A helical minibinder against a YCII-related domain-containing protein

The starting design was a 91-residue minibinder that laid its second and fourth helices against a helical stretch of the target, a YCII-related domain-containing protein from Actinomycetes. All structures and changes in binding described here were computed from a model, and none was measured.

Target sequence, possibly a single domain: MKHFVVTLEFTGTSMDQEVSAAQAAFAHRLYNKGALVLAGPFGDGEGGMAVLRCDSLEQAEKLYRDSPVIRSGHATFKVREWKVLLGEI

Starting design: MKEKYRKLLKRLLKEYRESLDDDAAKDAVFAKVVRLLQKASPDERDEIFEIFKEEYEEFVSESGGSDDDEDLAIFYKSVSSYYLYLKRKRR

Here is the predicted structure of the unmutated complex.
Amino acid sequence: MKHFVVTLEFTGTSMDQEVSAAQAAFAHRLYNKGALVLAGPFGDGEGGMAVLRCDSLEQAEKLYRDSPVIRSGHATFKVREWKVLLGEI
Amino acid sequence: MKEKYRKLLKRLLKEYRESLDDDAAKDAVFAKVVRLLQKASPDERDEIFEIFKEEYEEFVSESGGSDDDEDLAIFYKSVSSYYLYLKRKRR
């Protein structure tokens, strides 16, 4: 299993409550399945970050492309493999 | 008030289980619980979660508590983690 960092940048000013709730559901489901290790918004509110645990970059991109904020156009994302040198996850 | 939450949460547990391999449907059901918790006061959130736990445990008990309830276990863990997130996030 490899780790991947997903960074999100919001494209607009706000999301409706439905999209926000759906994104929370998406993230918590992946977390409890073991595919999402960490997630949270940046302190400036302009986006967020998640750490995924899966087998390949393609798999990580496929997983997050289905997230509600990406599918609805409220955010864009980038995925990069992250090799953990220090710390435990 | 309690009976309204219990009826709703029992229905959502059934809907989640019946969604089979449809992740979008599962997320939609969970999103309904998220919205319920977001609108509730802190004290009501504690009550909602206690009722959800009771209904989950009863649902699992009625099905024999087998491993084929893996999806419901994920649902329960997801609701639990979101509830704890709301408790940690200053209310």

On binder helix 2, F30, A31 and V34 covered the target's A21, A25 and H28. Salt bridges flanked this patch, joining binder R35 to target E18, and binder D23 and D27 to target R29, with D23 also reaching K33. From helix 4, I74, K77, S78, S81 and Y82 met the target's H28, N32 and K33. All substitutions below were in the binder, each candidate being made from and compared with the best design so far.

Variant D68→S + I74→Y + L84→A showed a gain in predicted affinity and was carried forward. Only position 74 touched the target, where tyrosine lay against N32 and isoleucine had lain against K33. Binder F30 and V34 also reached target A24, while S81 lost its hydrogen bonds. An aromatic ring can suit a flat amide, but no substitution was tested alone.

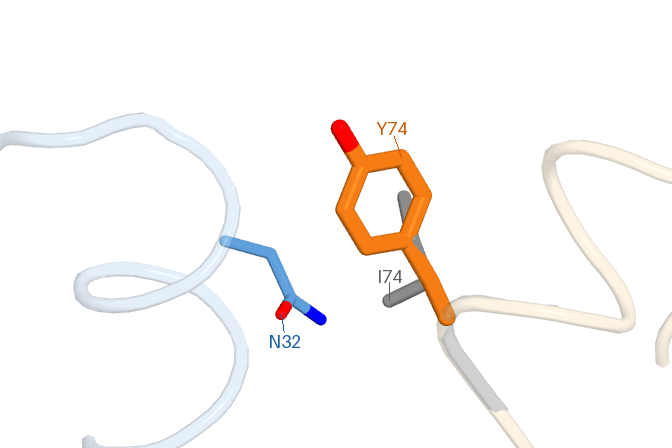
I74→Y beside target N32, with the old binder laid onto the new pose; old side chains are gray, new ones orange and target residues blue. Throughout, dashed lines are the polar contacts of just the one model drawn; the text goes by what most predictions agree on, which may be fewer bonds.

The Q38→M variant was predicted to be the stronger binder and was kept. Glutamine, on helix 2, had touched target Q17 and hydrogen-bonded to S20, whereas methionine packed against both. Flexible nonpolar cover apparently served this spot better than an exposed hydrogen bond.

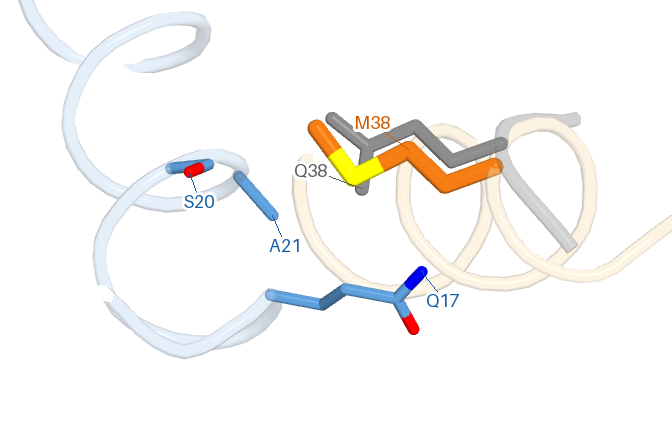
Q38→M with target Q17, S20 and A21.

R35→K + M38→A + Y74→R was expected to weaken binding greatly and was dropped. The model found no reliable placement for it. Lysine kept the charge that had paired with target E18, but alanine was probably too short for Q17 and S20, and arginine replaced the ring at N32.

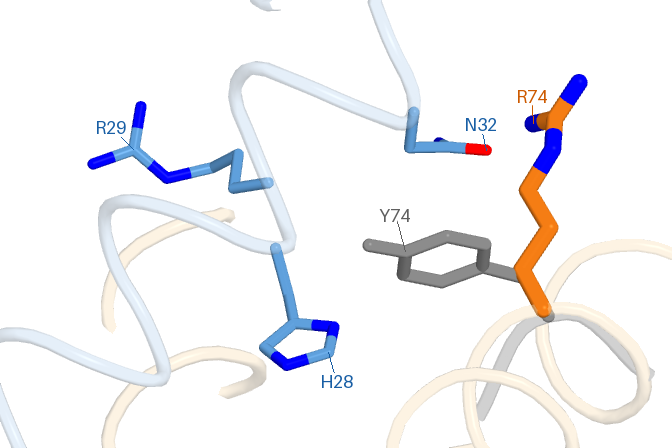
Y74→R laid onto the earlier pose, near target H28, R29 and N32.

Variant D27→Q + R35→H + Y74→H + Y85→N brought a large loss in predicted affinity and had no credible pose. It removed the charged partners of target R29 and E18 and replaced the tyrosines resting on N32 and P41. Any of these could have mattered.

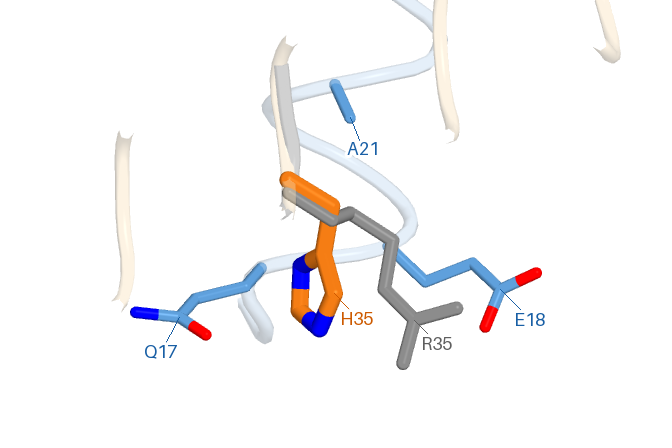
R35→H laid onto the earlier pose, near target Q17, E18 and A21.

The D23→E + A31→I + Y74→K + Y85→F variant was the weaker binder in the model and was set aside. The pose shifted. Binder D23 had bridged to target K33, which glutamate only grazed. The bulkier I31 sat on target A25 instead of A21, and F85 left P41. K74 gained a hydrogen bond to the backbone of target N32, evidently not enough to compensate.

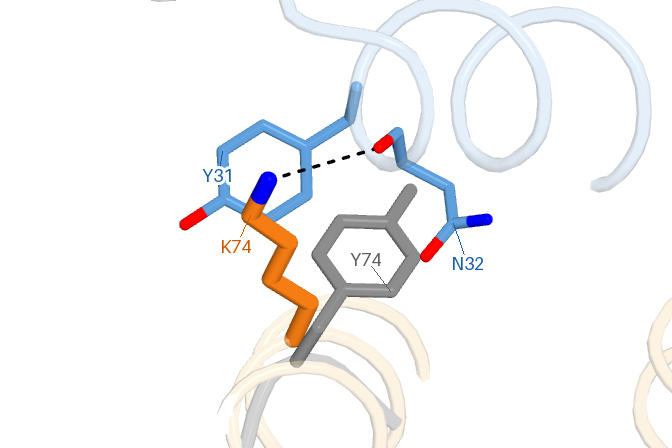
Y74→K with target Y31 and N32, the old binder laid onto the new pose.

D27→Q + F30→M + S81→Y was expected to weaken binding sharply, and no dependable complex emerged. Glutamine could not keep the salt bridge to target R29, methionine replaced the ring over A24, A25 and H28, and tyrosine may have crowded H28, which serine had only brushed.

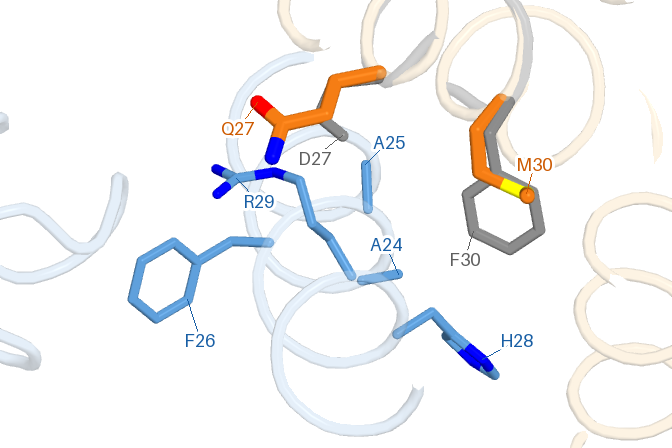
D27→Q and F30→M laid onto the earlier pose, near target A24, A25, F26, H28 and R29.

Variant K39→Q showed a loss in predicted affinity and was not kept. Lysine, on helix 2, had hardly reached target Q17, while glutamine formed a hydrogen bond with it. The contacts did not explain the loss.

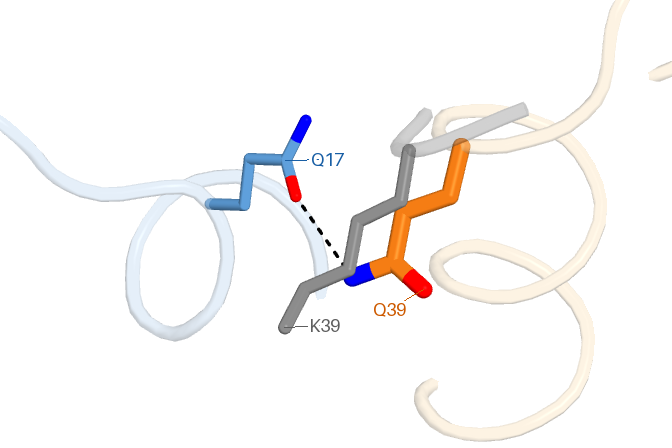
K39→Q beside target Q17.

The D27→V + F30→H + A31→R + S78→A variant was modelled as much the weaker binder, with its position unresolved. It gave up the acid facing target R29 and the hydroxyl near H28, made the ring at 30 more polar, and put a long cation where alanine had fitted against target A21. Their separate effects were unknown.

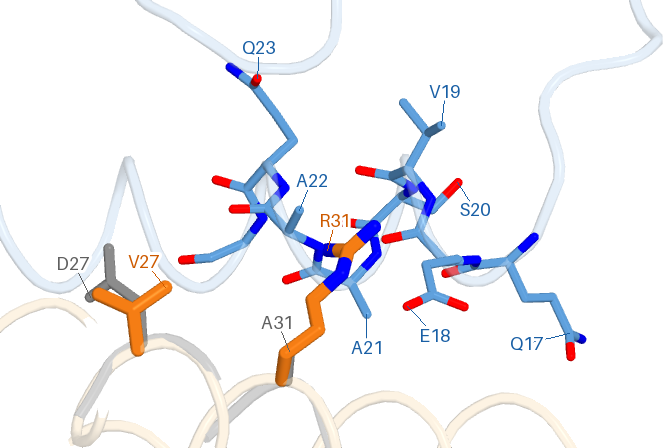
A31→R and D27→V laid onto the earlier pose, near the target stretch from Q17 to A24.

Y85→L was expected to weaken binding severely, and it left no convincing pose. The tyrosine, on helix 4, had rested on P41 in a target strand. Aromatic rings often pack well on proline, but tyrosine might equally have supported the binder's own fold. Here one substitution was enough to cause the loss.

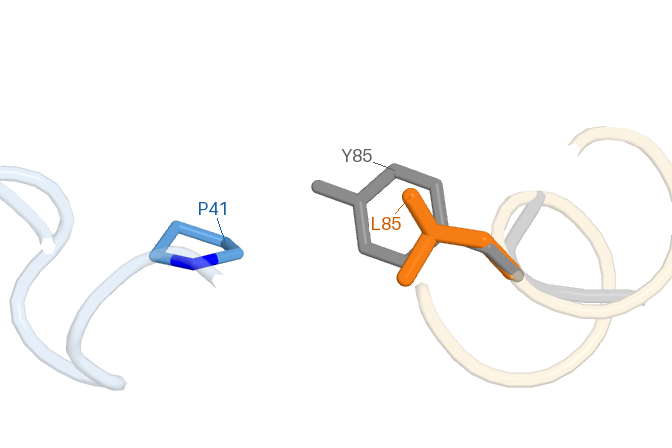
Y85→L laid onto the earlier pose, near target P41.

Variant K39→Y + Y74→W + Y82→S gave a steep fall in predicted affinity and could not be placed reliably. It added bulk beside target Q17 and N32 and removed the ring that had touched A24. Both crowding and lost packing were plausible.

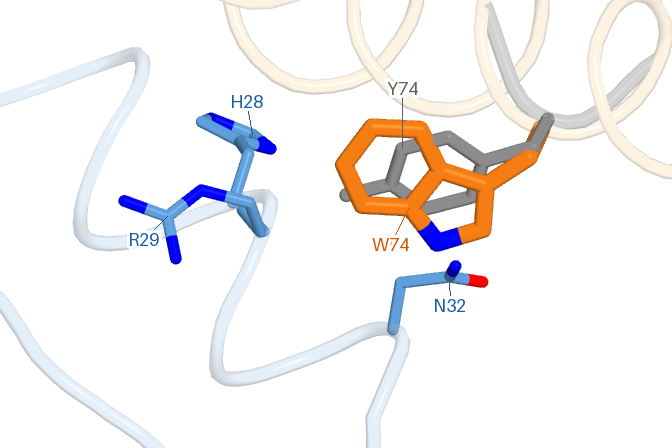
Y74→W laid onto the earlier pose, near target H28, R29 and N32.

The F30→Y + S81→N + Y85→L variant was predicted to bind far more weakly, again without a trustworthy pose. It added a hydroxyl at the target's alanine patch and a larger side chain near H28. Since Y85→L had been so costly alone, little could be learned about the other two.

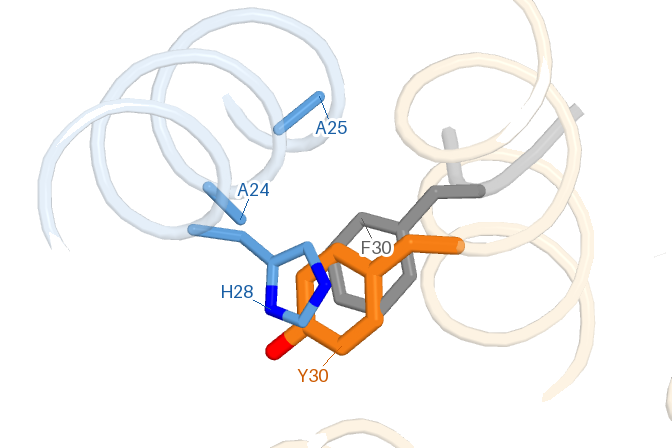
F30→Y with target A24, A25 and H28.

D21→N + V34→I + R35→L was expected to improve binding and became the best design so far. Valine had covered target A21 and A24, and isoleucine extended this to A25. Leucine gave up the salt bridge to target E18 but packed along Q17 and E18. Binder N21, in a loop, made no lasting contact, while D23 gained a bridge to target R29. Fuller nonpolar packing was a likely, though unisolated, cause.

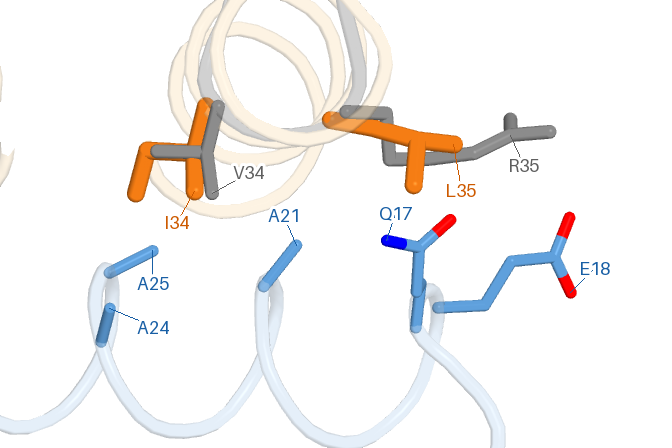
R35→L and V34→I with target Q17, E18, A21, A24 and A25.

Variant I34→W + L35→N + Y85→F showed a large loss in predicted affinity, with no settled pose. Tryptophan may have been too large for the target's three alanines, asparagine offered less nonpolar surface to Q17 and E18, and the ring at P41 lost its hydroxyl.

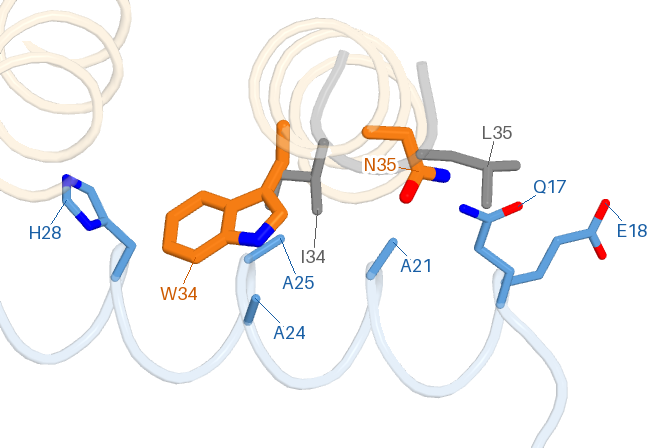
I34→W and L35→N with target Q17, E18, A21, A24, A25 and H28.

The A25→K + F30→G + Y82→M variant was neither clearly stronger nor weaker in the model and was not adopted. Binder position 25 lay outside the interface. Glycine lost nearly all of phenylalanine's contact with target A25 and H28, and methionine kept H28 but released A24. New contacts, including binder A31 with target A22 and binder L35 with target A21, may have offset these losses.

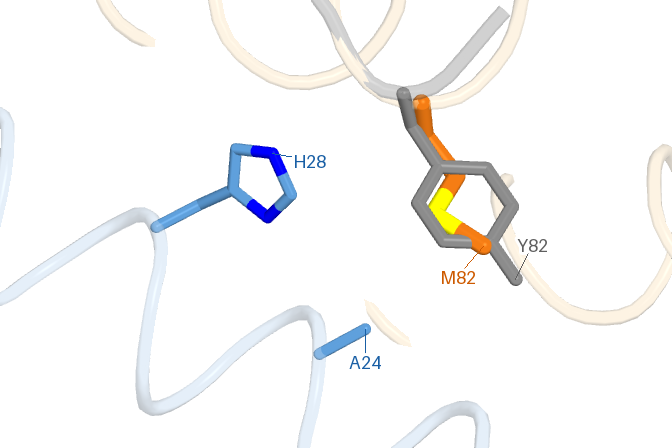
Y82→M with target A24 and H28.

I34→H + M38→Q + Y85→L was expected to weaken binding greatly and yielded no reliable complex. Polar groups replaced the nonpolar cover on the target from S20 to A25, although the leucine at 85 might have accounted for the result by itself.

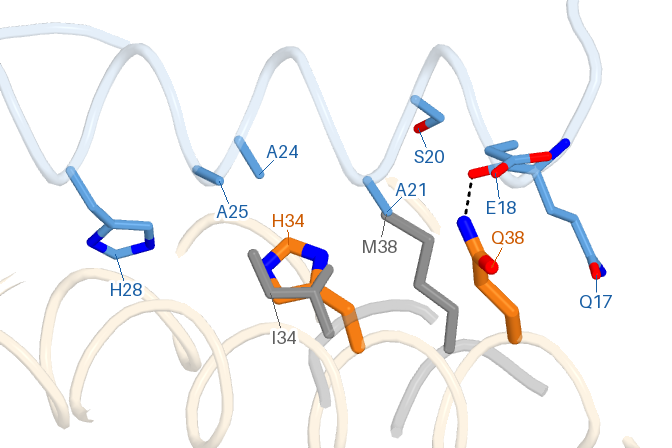
I34→H and M38→Q with target Q17, E18, S20, A21, A24, A25 and H28.

Variant L12→F + K39→Q + Y82→M + K89→M showed a gain in predicted affinity and was carried forward. Q39 again hydrogen-bonded to target Q17, and M82 kept only H28 of tyrosine's two partners. Binder M38 left target S20, and Y85 left P41, so that contact was not indispensable. K39→Q had been unfavorable alone in an earlier design, and positions 12 and 89 made no persistent target contact, leaving the gain unexplained.

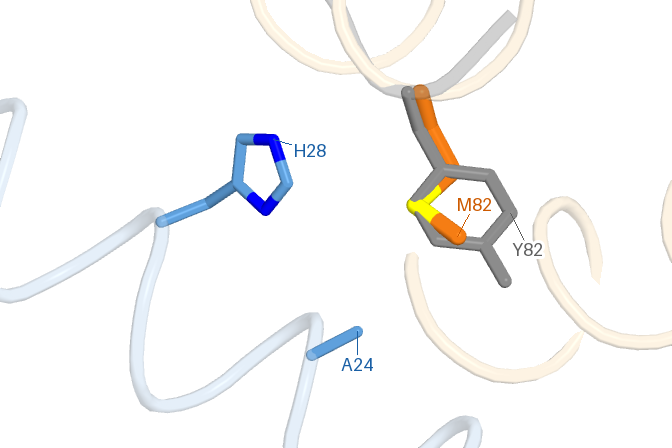
Y82→M beside target A24 and H28.

The E58→K variant was predicted to bind about equally well and was not retained. Neither side chain, on helix 3, engaged the target. Binder Y85 returned to target P41 without evident benefit.

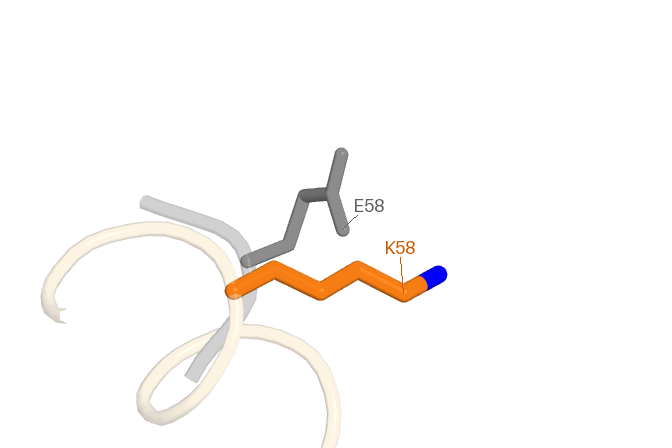
E58→K, with no target residue close enough to be drawn.

K4→E + L20→P + K26→S was expected to leave binding essentially as it was, and was not taken up. These positions, in helix 1, a loop and helix 2, had no steady target contact before or after, consistent with their indifference.

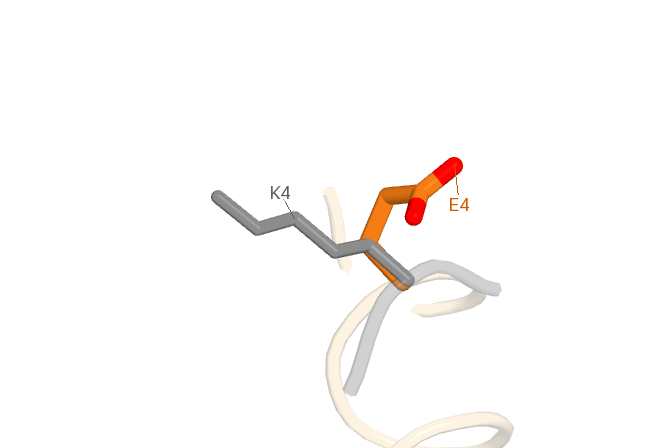
K4→E, with no target residue near enough to be drawn.

The best design overall carried L12→F + D21→N + V34→I + R35→L + Q38→M + K39→Q + D68→S + I74→Y + Y82→M + L84→A + K89→M. Its interface was modelled with confidence, and its predicted binding was far better than that of the starting design.

Final design: MKEKYRKLLKRFLKEYRESLNDDAAKDAVFAKVILLLMQASPDERDEIFEIFKEEYEEFVSESGGSDSDEDLAYFYKSVSSMYAYLKRMRR

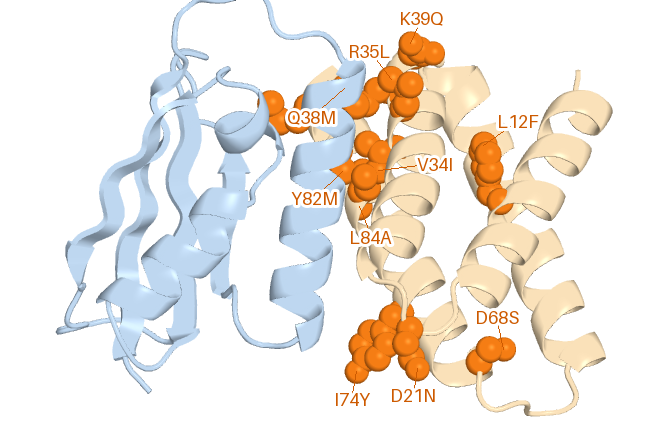
The whole final complex, with the target pale blue, the binder pale orange and side chains that differ from the start as orange spheres.

The predictions favored medium-sized nonpolar side chains along the target's alanine-rich helix: I34 over A21, A24 and A25, L35 along Q17 and E18, and M38 at Q17 and A21, with a small residue at binder position 31. Of these, only methionine at 38 was shown to help alone. They also favored keeping binder D23 and D27 opposite target K33 and R29, whereas the salt bridge to E18 was dispensable. Around target H28 and N32, the preferred binder offered Y74, the hydroxyls of S78 and S81, and packing from F30 and M82, though the ring at 30 was not essential.

The clearest thing to avoid was leucine in place of binder Y85. Removing the acid at 27, placing bulky or polar residues at 31 and 34, and replacing Y74 also accompanied predicted losses, but always alongside other substitutions. An added hydrogen bond was not, in itself, a reason to expect tighter binding.